# Substitutions in a minibinder against YhxC

The target is the bacterial short-chain dehydrogenase/reductase YhxC.

Target sequence: MKEGSSIINTSSITAFEGNPVLLDYSSTKGAISSFTRSLAINLSDKKIRVNQVAPGPIWTPLTPSTFSKDHVDNFGADTLFKRPGQPLELAEAYVFLAWEHASSFITGQTIHINGGKIVNG

Starting binder sequence: QPPSPADANVVLDPEMQELIRETMKRRILEEAIERGDEGGVTSAVVDRRADKILEKVTFLPFHLHQ

This is the structural model for those sequences.
Amino acid sequence: MKEGSSIINTSSITAFEGNPVLLDYSSTKGAISSFTRSLAINLSDKKIRVNQVAPGPIWTPLTPSTFSKDHVDNFGADTLFKRPGQPLELAEAYVFLAWEHASSFITGQTIHINGGKIVNG
Amino acid sequence: QPPSPADANVVLDPEMQELIRETMKRRILEEAIERGDEGGVTSAVVDRRADKILEKVTFLPFHLHQ
Repeated sequence: MKEGSSIINTSSITAFEGNPVLLDYSSTKGAISSFTRSLAINLSDKKIRVNQVAPGPIWTPLTPSTFSKDHVDNFGADTLFKRPGQPLELAEAYVFLAWEHASSFITGQTIHINGGKIVNG
Repeated sequence: QPPSPADANVVLDPEMQELIRETMKRRILEEAIERGDEGGVTSAVVDRRADKILEKVTFLPFHLHQ
């Protein structure tokens, strides 16, 4: 990878809060979180930034077609804002981390986009 | 309450990647307007700048459901 490159991993709120049903998913996302930290250290001499975005409930275009009515009605209700995030609200985090002049001193870090479903993640 | 399928979706599907690119383009244009340079920023220039930034970016999508 070229000097000044940015690596952006996608983890999940489940890596930080856990989940009693999605054991494999949350473990995999926990592995992504550890990998982000290690890779940021490993690539720092090449001035490559490595960060992750940890989404919570985000309303994607596919969400309504794959959810039961109960899931649609309750989606995002346990966030502090009592709603899910929108795709644009998530996209802004990736733009911020991709743009070197915006985030040049940020590496090994997590941006949590979860409407406050967890605090201090 | 277990995470919803939307929490488990691959965030970086083609639609999300397009939204990231379009958001980048909007930011490029907004910055040009703020510095008074909107007359020198065509659609083609915005596209080229967004592509140049993103060519240095690696999104690492991990498989969400094995």

All structures described here, and every gain, loss or neutral effect, are computed rather than measured.

## The binder's N-terminal segment

The first variant makes Ala6Gly and Val11Phe in the starting binder, our initial baseline. Ala6, in a loop, rests against target Phe67 and Phe75, while Val11 in helix 1 has no stable partner. The pair is predicted to be tolerated, and the baseline stays. Phe11 reaches target Thr10 and Tyr94, but binder Leu12 loses Tyr94 and Gly6 only grazes the surface, so gains and losses may cancel.

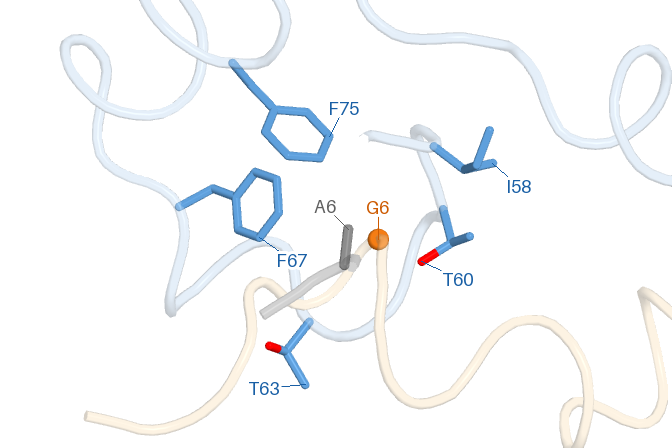
Ala6Gly near target Phe67 and Phe75, with the old side chain gray, the new residue orange and target residues blue. Dashes in these pictures mark polar contacts in a single prediction; the text counts only contacts that most of the models share.

Next, Ala6Leu enlarges the same alanine, and Arg26His replaces a helix 2 arginine that brushes target Leu88. The variant scores about level with the baseline and is not kept. Leu6 lies against target Ile58 instead of the phenylalanines, and His26 makes no lasting contact. One hydrophobic contact seems to have been traded for another.

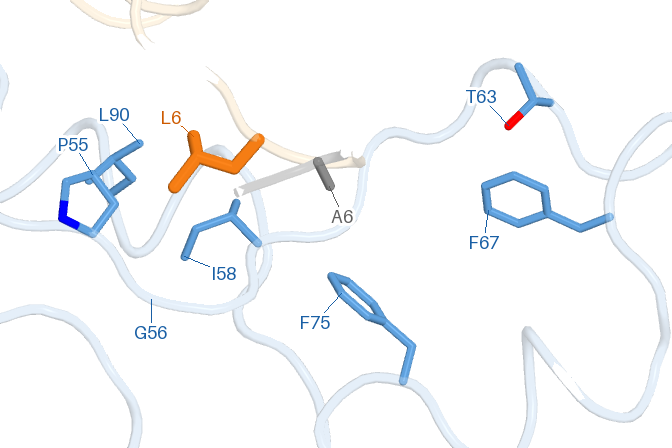
Ala6Leu among target Ile58, Phe67 and Phe75.

## The paired strand and neighboring helices

Ile53Phe alters a helix 3 residue lying on target Trp99, and Thr58Ile alters a strand residue whose backbone hydrogen-bonds to target Ser6 and Ile8. Predicted affinity decreases. Phe53 adds target Ala98 and Ile58 adds target Met1 and Ile7, while binder Leu12 leaves target Tyr94. The ring may be too bulky here, though the contacts alone do not explain the drop.

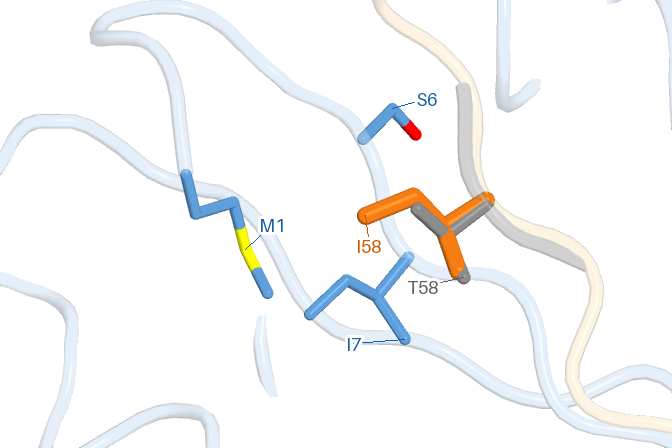
Thr58Ile beside target Met1, Ser6 and Ile7.

In helix 2, Ile20Ala shortens a side chain seated on target Ala91 and Tyr94. It comes with Arg27Tyr, at an arginine that forms a salt bridge with target Glu92 and leans on Trp99. This variant scores far below the baseline, and the complex cannot be modelled reliably. Lost hydrophobic bulk, a lost charge pair or both could be responsible.

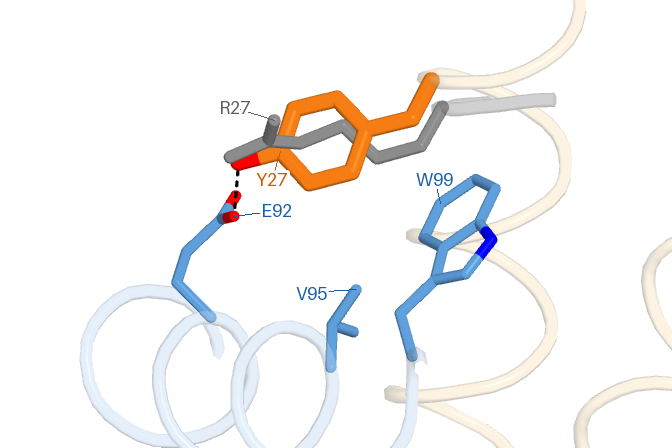
Arg27Tyr with target Glu92, Val95 and Trp99.

Thr58Val and Phe59Val change adjacent strand residues, the backbone-paired threonine and a phenylalanine touching target Ile8 and Tyr94. Together they are predicted to diminish binding. Val58 keeps the pairing and reaches target Met1, and Val59 keeps both partners, but binder Ala6 and Leu12 lose their aromatic contacts. Valine plausibly fills the space at 59 less well than a ring.

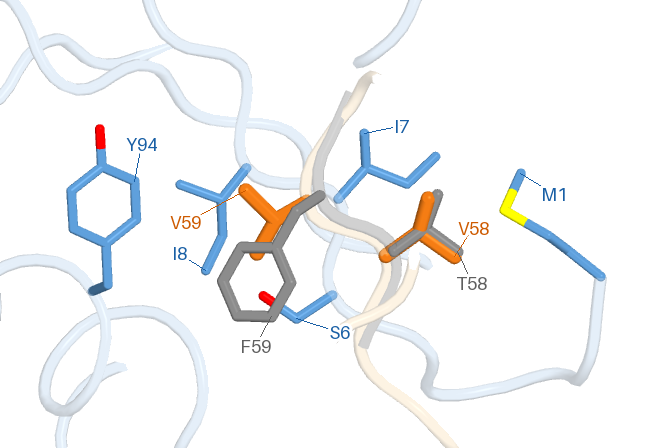
Thr58Val and Phe59Val against target Met1, Ser6, Ile7, Ile8 and Tyr94.

Thr58Ile returns with Lys56Gly, at the end of helix 3, where the lysine's backbone bonds to target Ser6. Predicted affinity is essentially unchanged, and the baseline stands. The binder shifts and its Ala6 leaves the target phenylalanines, but the backbone bonds survive and Ile58 again meets target Met1 and Ile7. The lysine side chain looks dispensable, and Ile53Phe becomes the likelier cause of the earlier decrease with Thr58Ile.

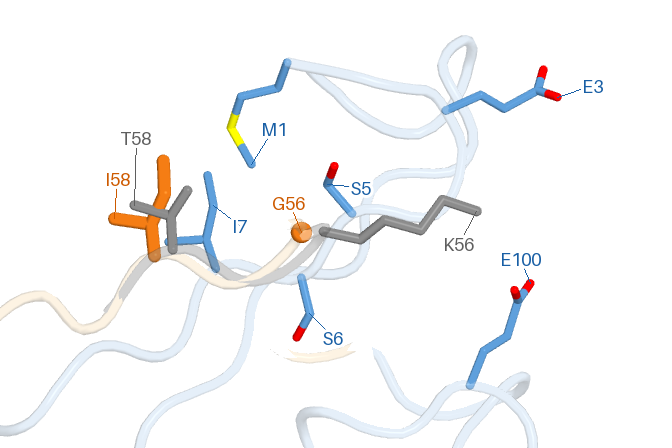
Thr58Ile and Lys56Gly near target Met1, Ser5, Ser6 and Ile7.

Thr58Leu puts another hydrophobic residue at that paired position, alongside Pro61Val at a strand proline with no regular target contact. The variant scores above the baseline, and both substitutions are carried forward. Leu58 covers target Met1 and Ile7, Val61 grazes target Thr10, and binder Phe62 gains a backbone hydrogen bond to Thr10. Proline lacks an amide hydrogen and constrains the backbone, so valine may let the pairing extend, although leucine's packing could matter too.

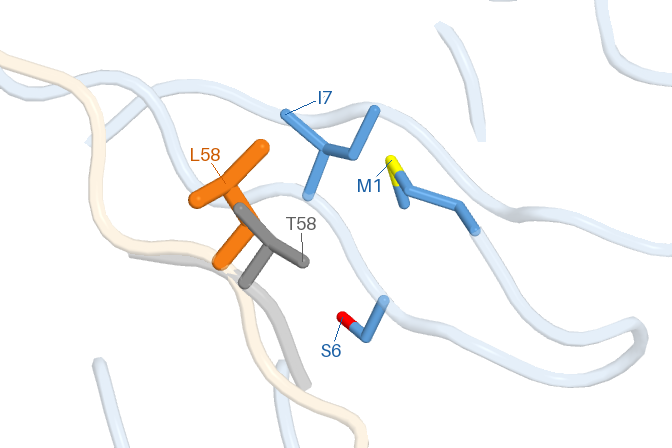
Thr58Leu alongside target Met1, Ser6 and Ile7.

On this new baseline, Glu31Gly removes a helix 2 side chain touching target Trp99 and His101, and Phe59Pro replaces the ring on target Tyr94. Predicted affinity decreases sharply. Neither new residue holds a contact, the binder moves, and its Leu58 and Leu60 lose their backbone bonds to target Ile8. Proline probably disrupts the strand, and glycine may also loosen the helix.

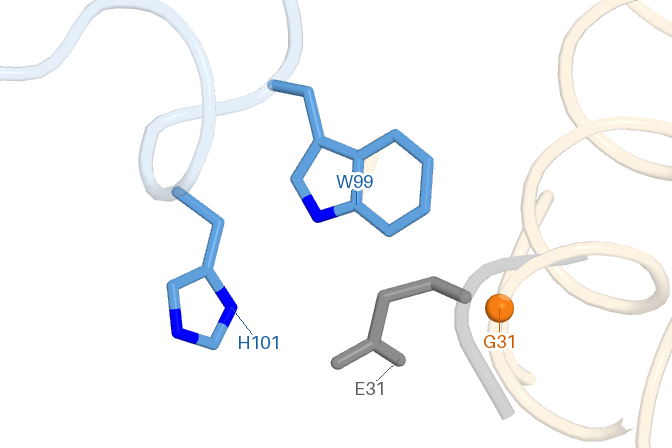
Glu31Gly next to target Trp99 and His101.

## The surface around target Tyr94 and Trp99

Ile20Leu reshapes the residue on target Ala91 and Tyr94, while Arg27Glu reverses the charge facing target Glu92. The combination is predicted to be severely damaging, and no dependable binding geometry emerges. Repulsion between the two carboxylates is the natural suspect, though the leucine is not tested separately.

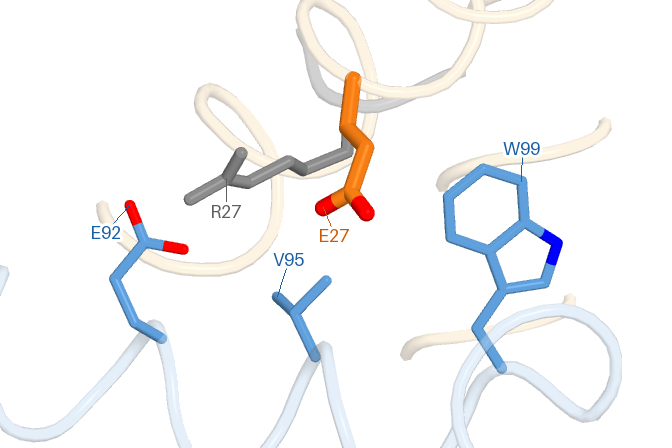
Arg27Glu overlaid on the earlier design's pose, near target Glu92, Val95 and Trp99.

Ile28Glu and Phe59Asn put polar groups where helix 2 meets target Trp99 and the strand meets target Tyr94. The result scores far below the baseline, with the binder's placement uncertain. Covering aromatic side chains with a carboxylate or an amide likely costs hydration that nothing nearby repays.

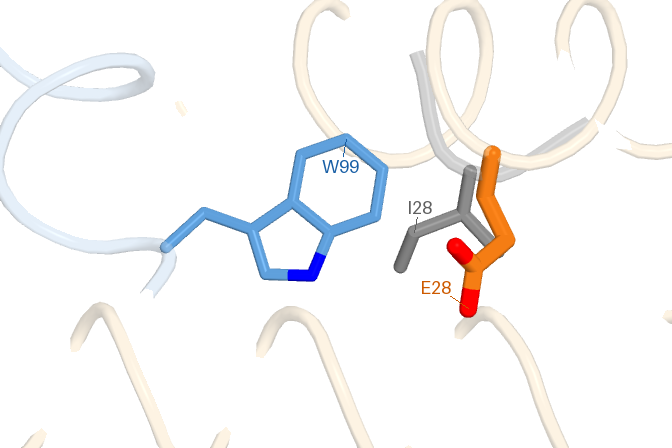
Ile28Glu superimposed on the earlier design's pose, beside target Trp99.

Glu15Asp and Glu31Asn shorten two helix 2 glutamates, the first touching target Leu62 and the second target Trp99 and His101. They are predicted to diminish binding greatly. There is no trustworthy model from which to read contacts. Both replacements have less reach and favor helices less than glutamate, which may explain the loss.

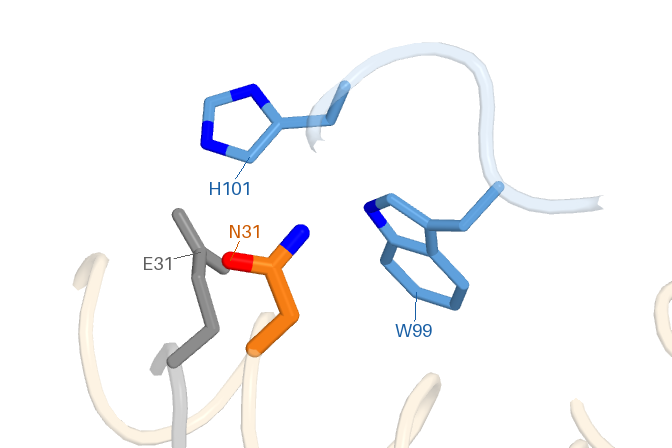
Glu31Asn with target Trp99 and His101.

Ala6Lys changes the loop alanine, which now only skims target Ser12, Pro55 and Gly56, and Arg27Val replaces the partner of target Glu92 and Trp99. Predicted affinity decreases steeply, and the docking is unresolved. Valine cannot form the salt bridge, a loss shared with the other Arg27 variants, but the lysine's part is unknown.

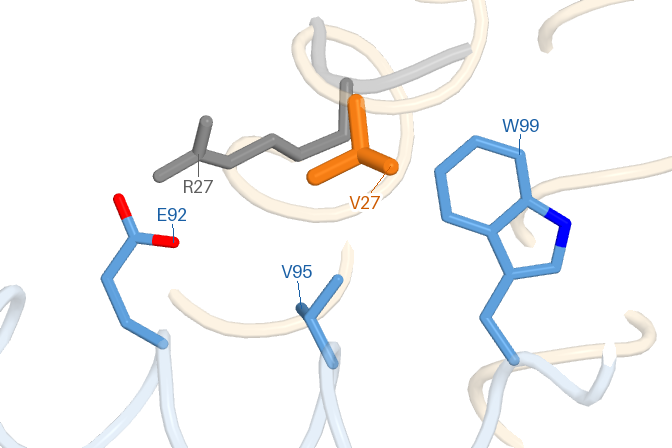
Arg27Val placed on the earlier design's pose, with target Glu92, Val95 and Trp99.

Ala8Ile enlarges a helix 1 residue sitting against target Thr10 and Ser11, and Ile53Leu moves the branch point of a side chain on target Trp99. This pair scores below the baseline. Ile8 of the binder only brushes target Thr14, while Leu53 keeps Trp99. Binder Glu31 and Lys56 stop packing against target His101 and Ser5, respectively. Isoleucine may not fit the alanine's niche, or leucine may seat helix 3 differently.

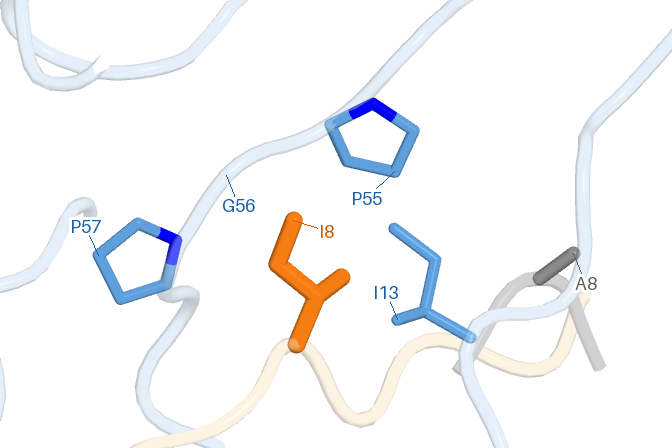
Ala8Ile near target Ile13, Pro55, Gly56 and Pro57, with the old binder overlaid on the new pose.

Asp13Glu lengthens a loop residue touching target Leu62, and Met24His replaces a helix 2 methionine lying across target Val95 and Trp99. The variant is predicted to be highly damaging and yields no convincing complex. A rigid, polar imidazole is probably a poor replacement for flexible methionine on this hydrophobic patch, though the loop change may contribute.

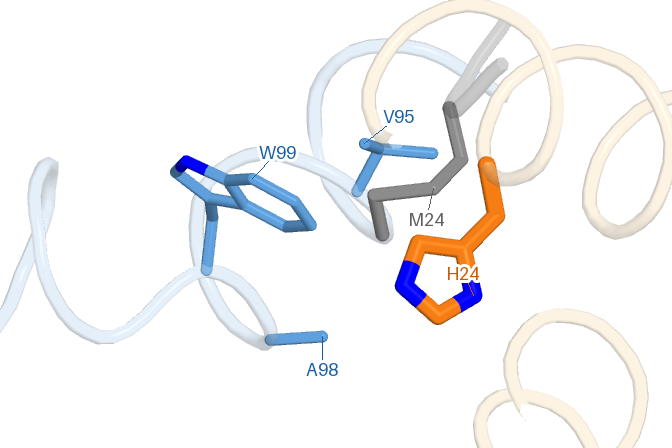
Met24His facing target Val95, Ala98 and Trp99.

Ile20Lys acts at the contact with target Ala91 and Tyr94, and Val57Asn at a strand residue between target Ile8 and Ala98. A large decrease in predicted affinity follows, and the binder cannot be placed with confidence. Burying a lysine charge is presumably costly, and asparagine suits a strand less well than valine.

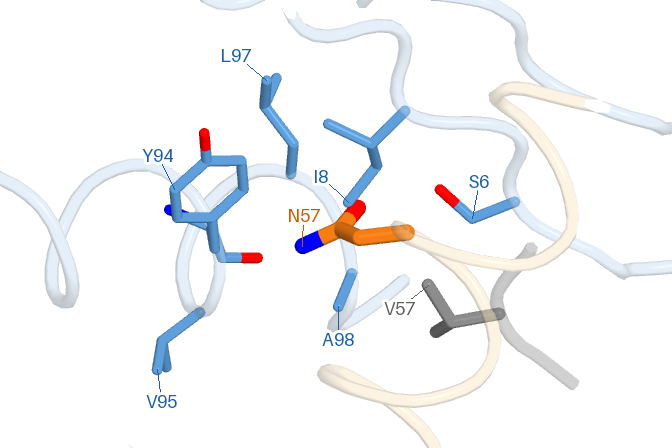
Val57Asn mapped onto the earlier design's pose, among target Ile8, Tyr94 and Ala98.

Ile53Val trims the residue on target Trp99, and Val57Thr swaps a methyl for a hydroxyl beside target Ile8 and Ala98. The pair is predicted to be advantageous and becomes the baseline. Val53 touches both Ala98 and Trp99, Thr57 retains the valine's partners, and binder Glu15 gains target Pro61. Both new residues remain beta-branched, and a smaller residue at 53 may allow closer seating. That would fit the phenylalanine and leucine results, but neither substitution is isolated.

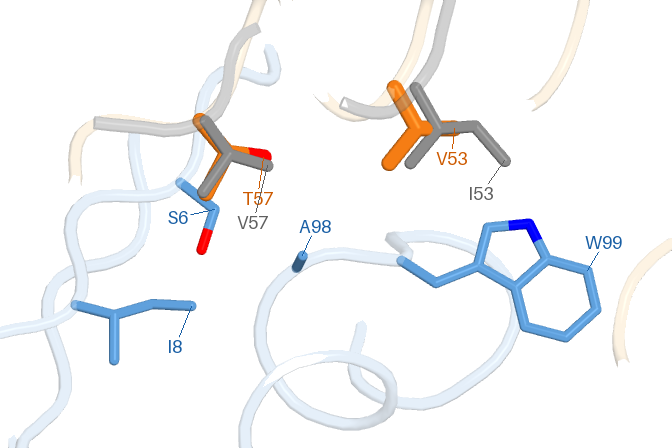
Val57Thr and Ile53Val with target Ser6, Ile8, Ala98 and Trp99.

## Polar contacts and the N-terminal loop

Pro2Tyr changes a loop residue with no persistent contact, and Arg27Thr changes the arginine on target Glu92 and Trp99. The variant scores far below the new baseline. Tyr2 finds no partner, and Thr27 keeps Trp99 but has no salt bridge. Binder Ala8 and Glu15 also lose contacts. The missing charge pair is the likeliest cause, suggesting that touching the tryptophan is not enough.

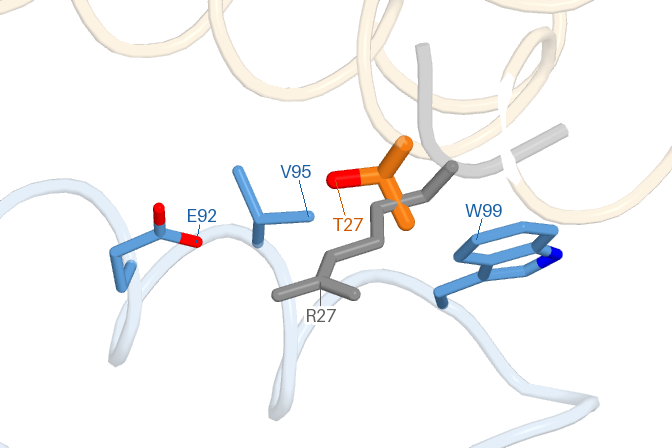
Arg27Thr opposite target Glu92, Val95 and Trp99.

Glu31His alters the contact with target Trp99 and His101, while Lys56Arg replaces a lysine that lies on target Gly4 and Ser5 and hydrogen-bonds to Ser5 and Ser6. These substitutions are predicted to be tolerated but are not carried forward. His31 keeps both partners and hydrogen-bonds to His101, and Arg56 loses Gly4 but preserves the hydrogen bonds. Each appears to do much the same job as its predecessor.

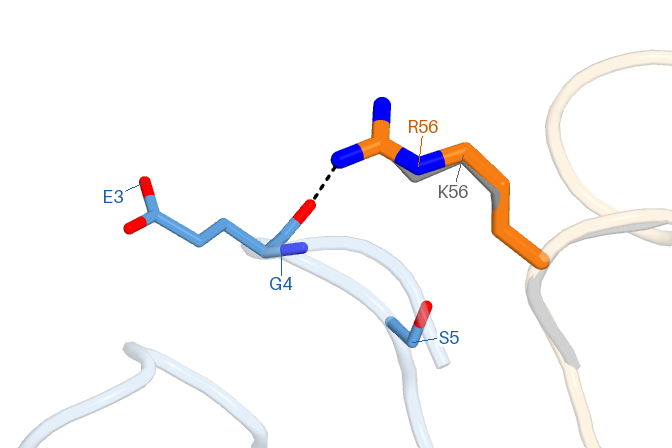
Lys56Arg near target Glu3, Gly4 and Ser5.

Asp7Phe, at a loop residue grazing target Ser12, is combined with Arg27Thr at the salt bridge to target Glu92. This is predicted to diminish binding markedly. Phe7 makes no stable contact and Thr27 rests only on target Val95, while binder Ala8 loses target Thr10 and binder Glu31 loses target His101. Arg27Thr fares badly with two different companions, which strengthens the inference that the arginine matters.

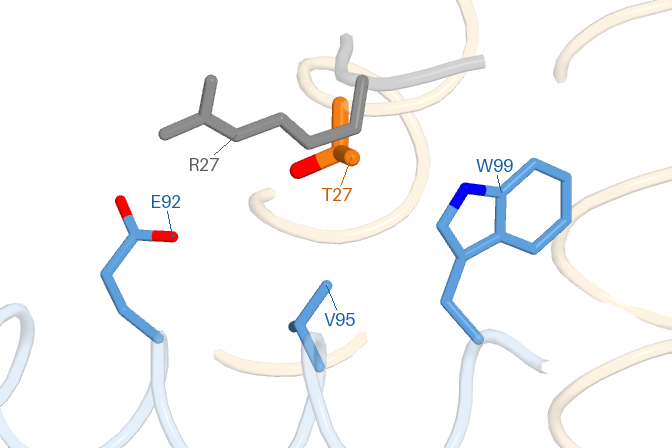
Arg27Thr shown with target Glu92, Val95 and Trp99.

## What YhxC wants from a binder

The best design carries Ile53Val, Val57Thr, Thr58Leu and Pro61Val. It scores far above the start, and its interface is predicted with confidence.

Final binder sequence: QPPSPADANVVLDPEMQELIRETMKRRILEEAIERGDEGGVTSAVVDRRADKVLEKTLFLVFHLHQ

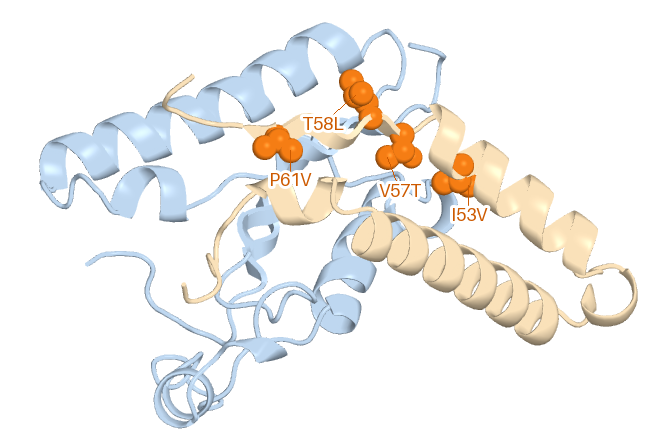
The whole final complex, with the target pale blue, the binder pale orange and side chains that differ from the start as orange spheres.

The predictions favor a binder strand whose backbone, from residue 56 to 62, pairs with target Ser6, Ile8 and Thr10. The preferred arrangement has a small beta-branched residue at 57, leucine at 58 over target Met1 and Ile7, phenylalanine at 59 on target Tyr94, and no proline at 59 or 61. Position 56 seems to work mainly through its backbone.

They also favor a hydrophobic face on helix 2, with binder Met16, Leu19, Ile20, Met24 and Ile28 covering the target from Pro87 to Trp99, and a compact Val53 alongside. Binder Arg27 should keep its salt bridge to target Glu92, since every variant lacking it scores far lower. At 31, glutamate or histidine can span target Trp99 and His101. The N-terminal segment appears more permissive at 6 and 11, while a small residue looks safer at 8.

The models argue against polar replacements at 20, 24, 28 and 59, glycine or asparagine at 31, and extra bulk at 53. Because the substitutions all come in pairs, these preferences for individual positions remain inferences.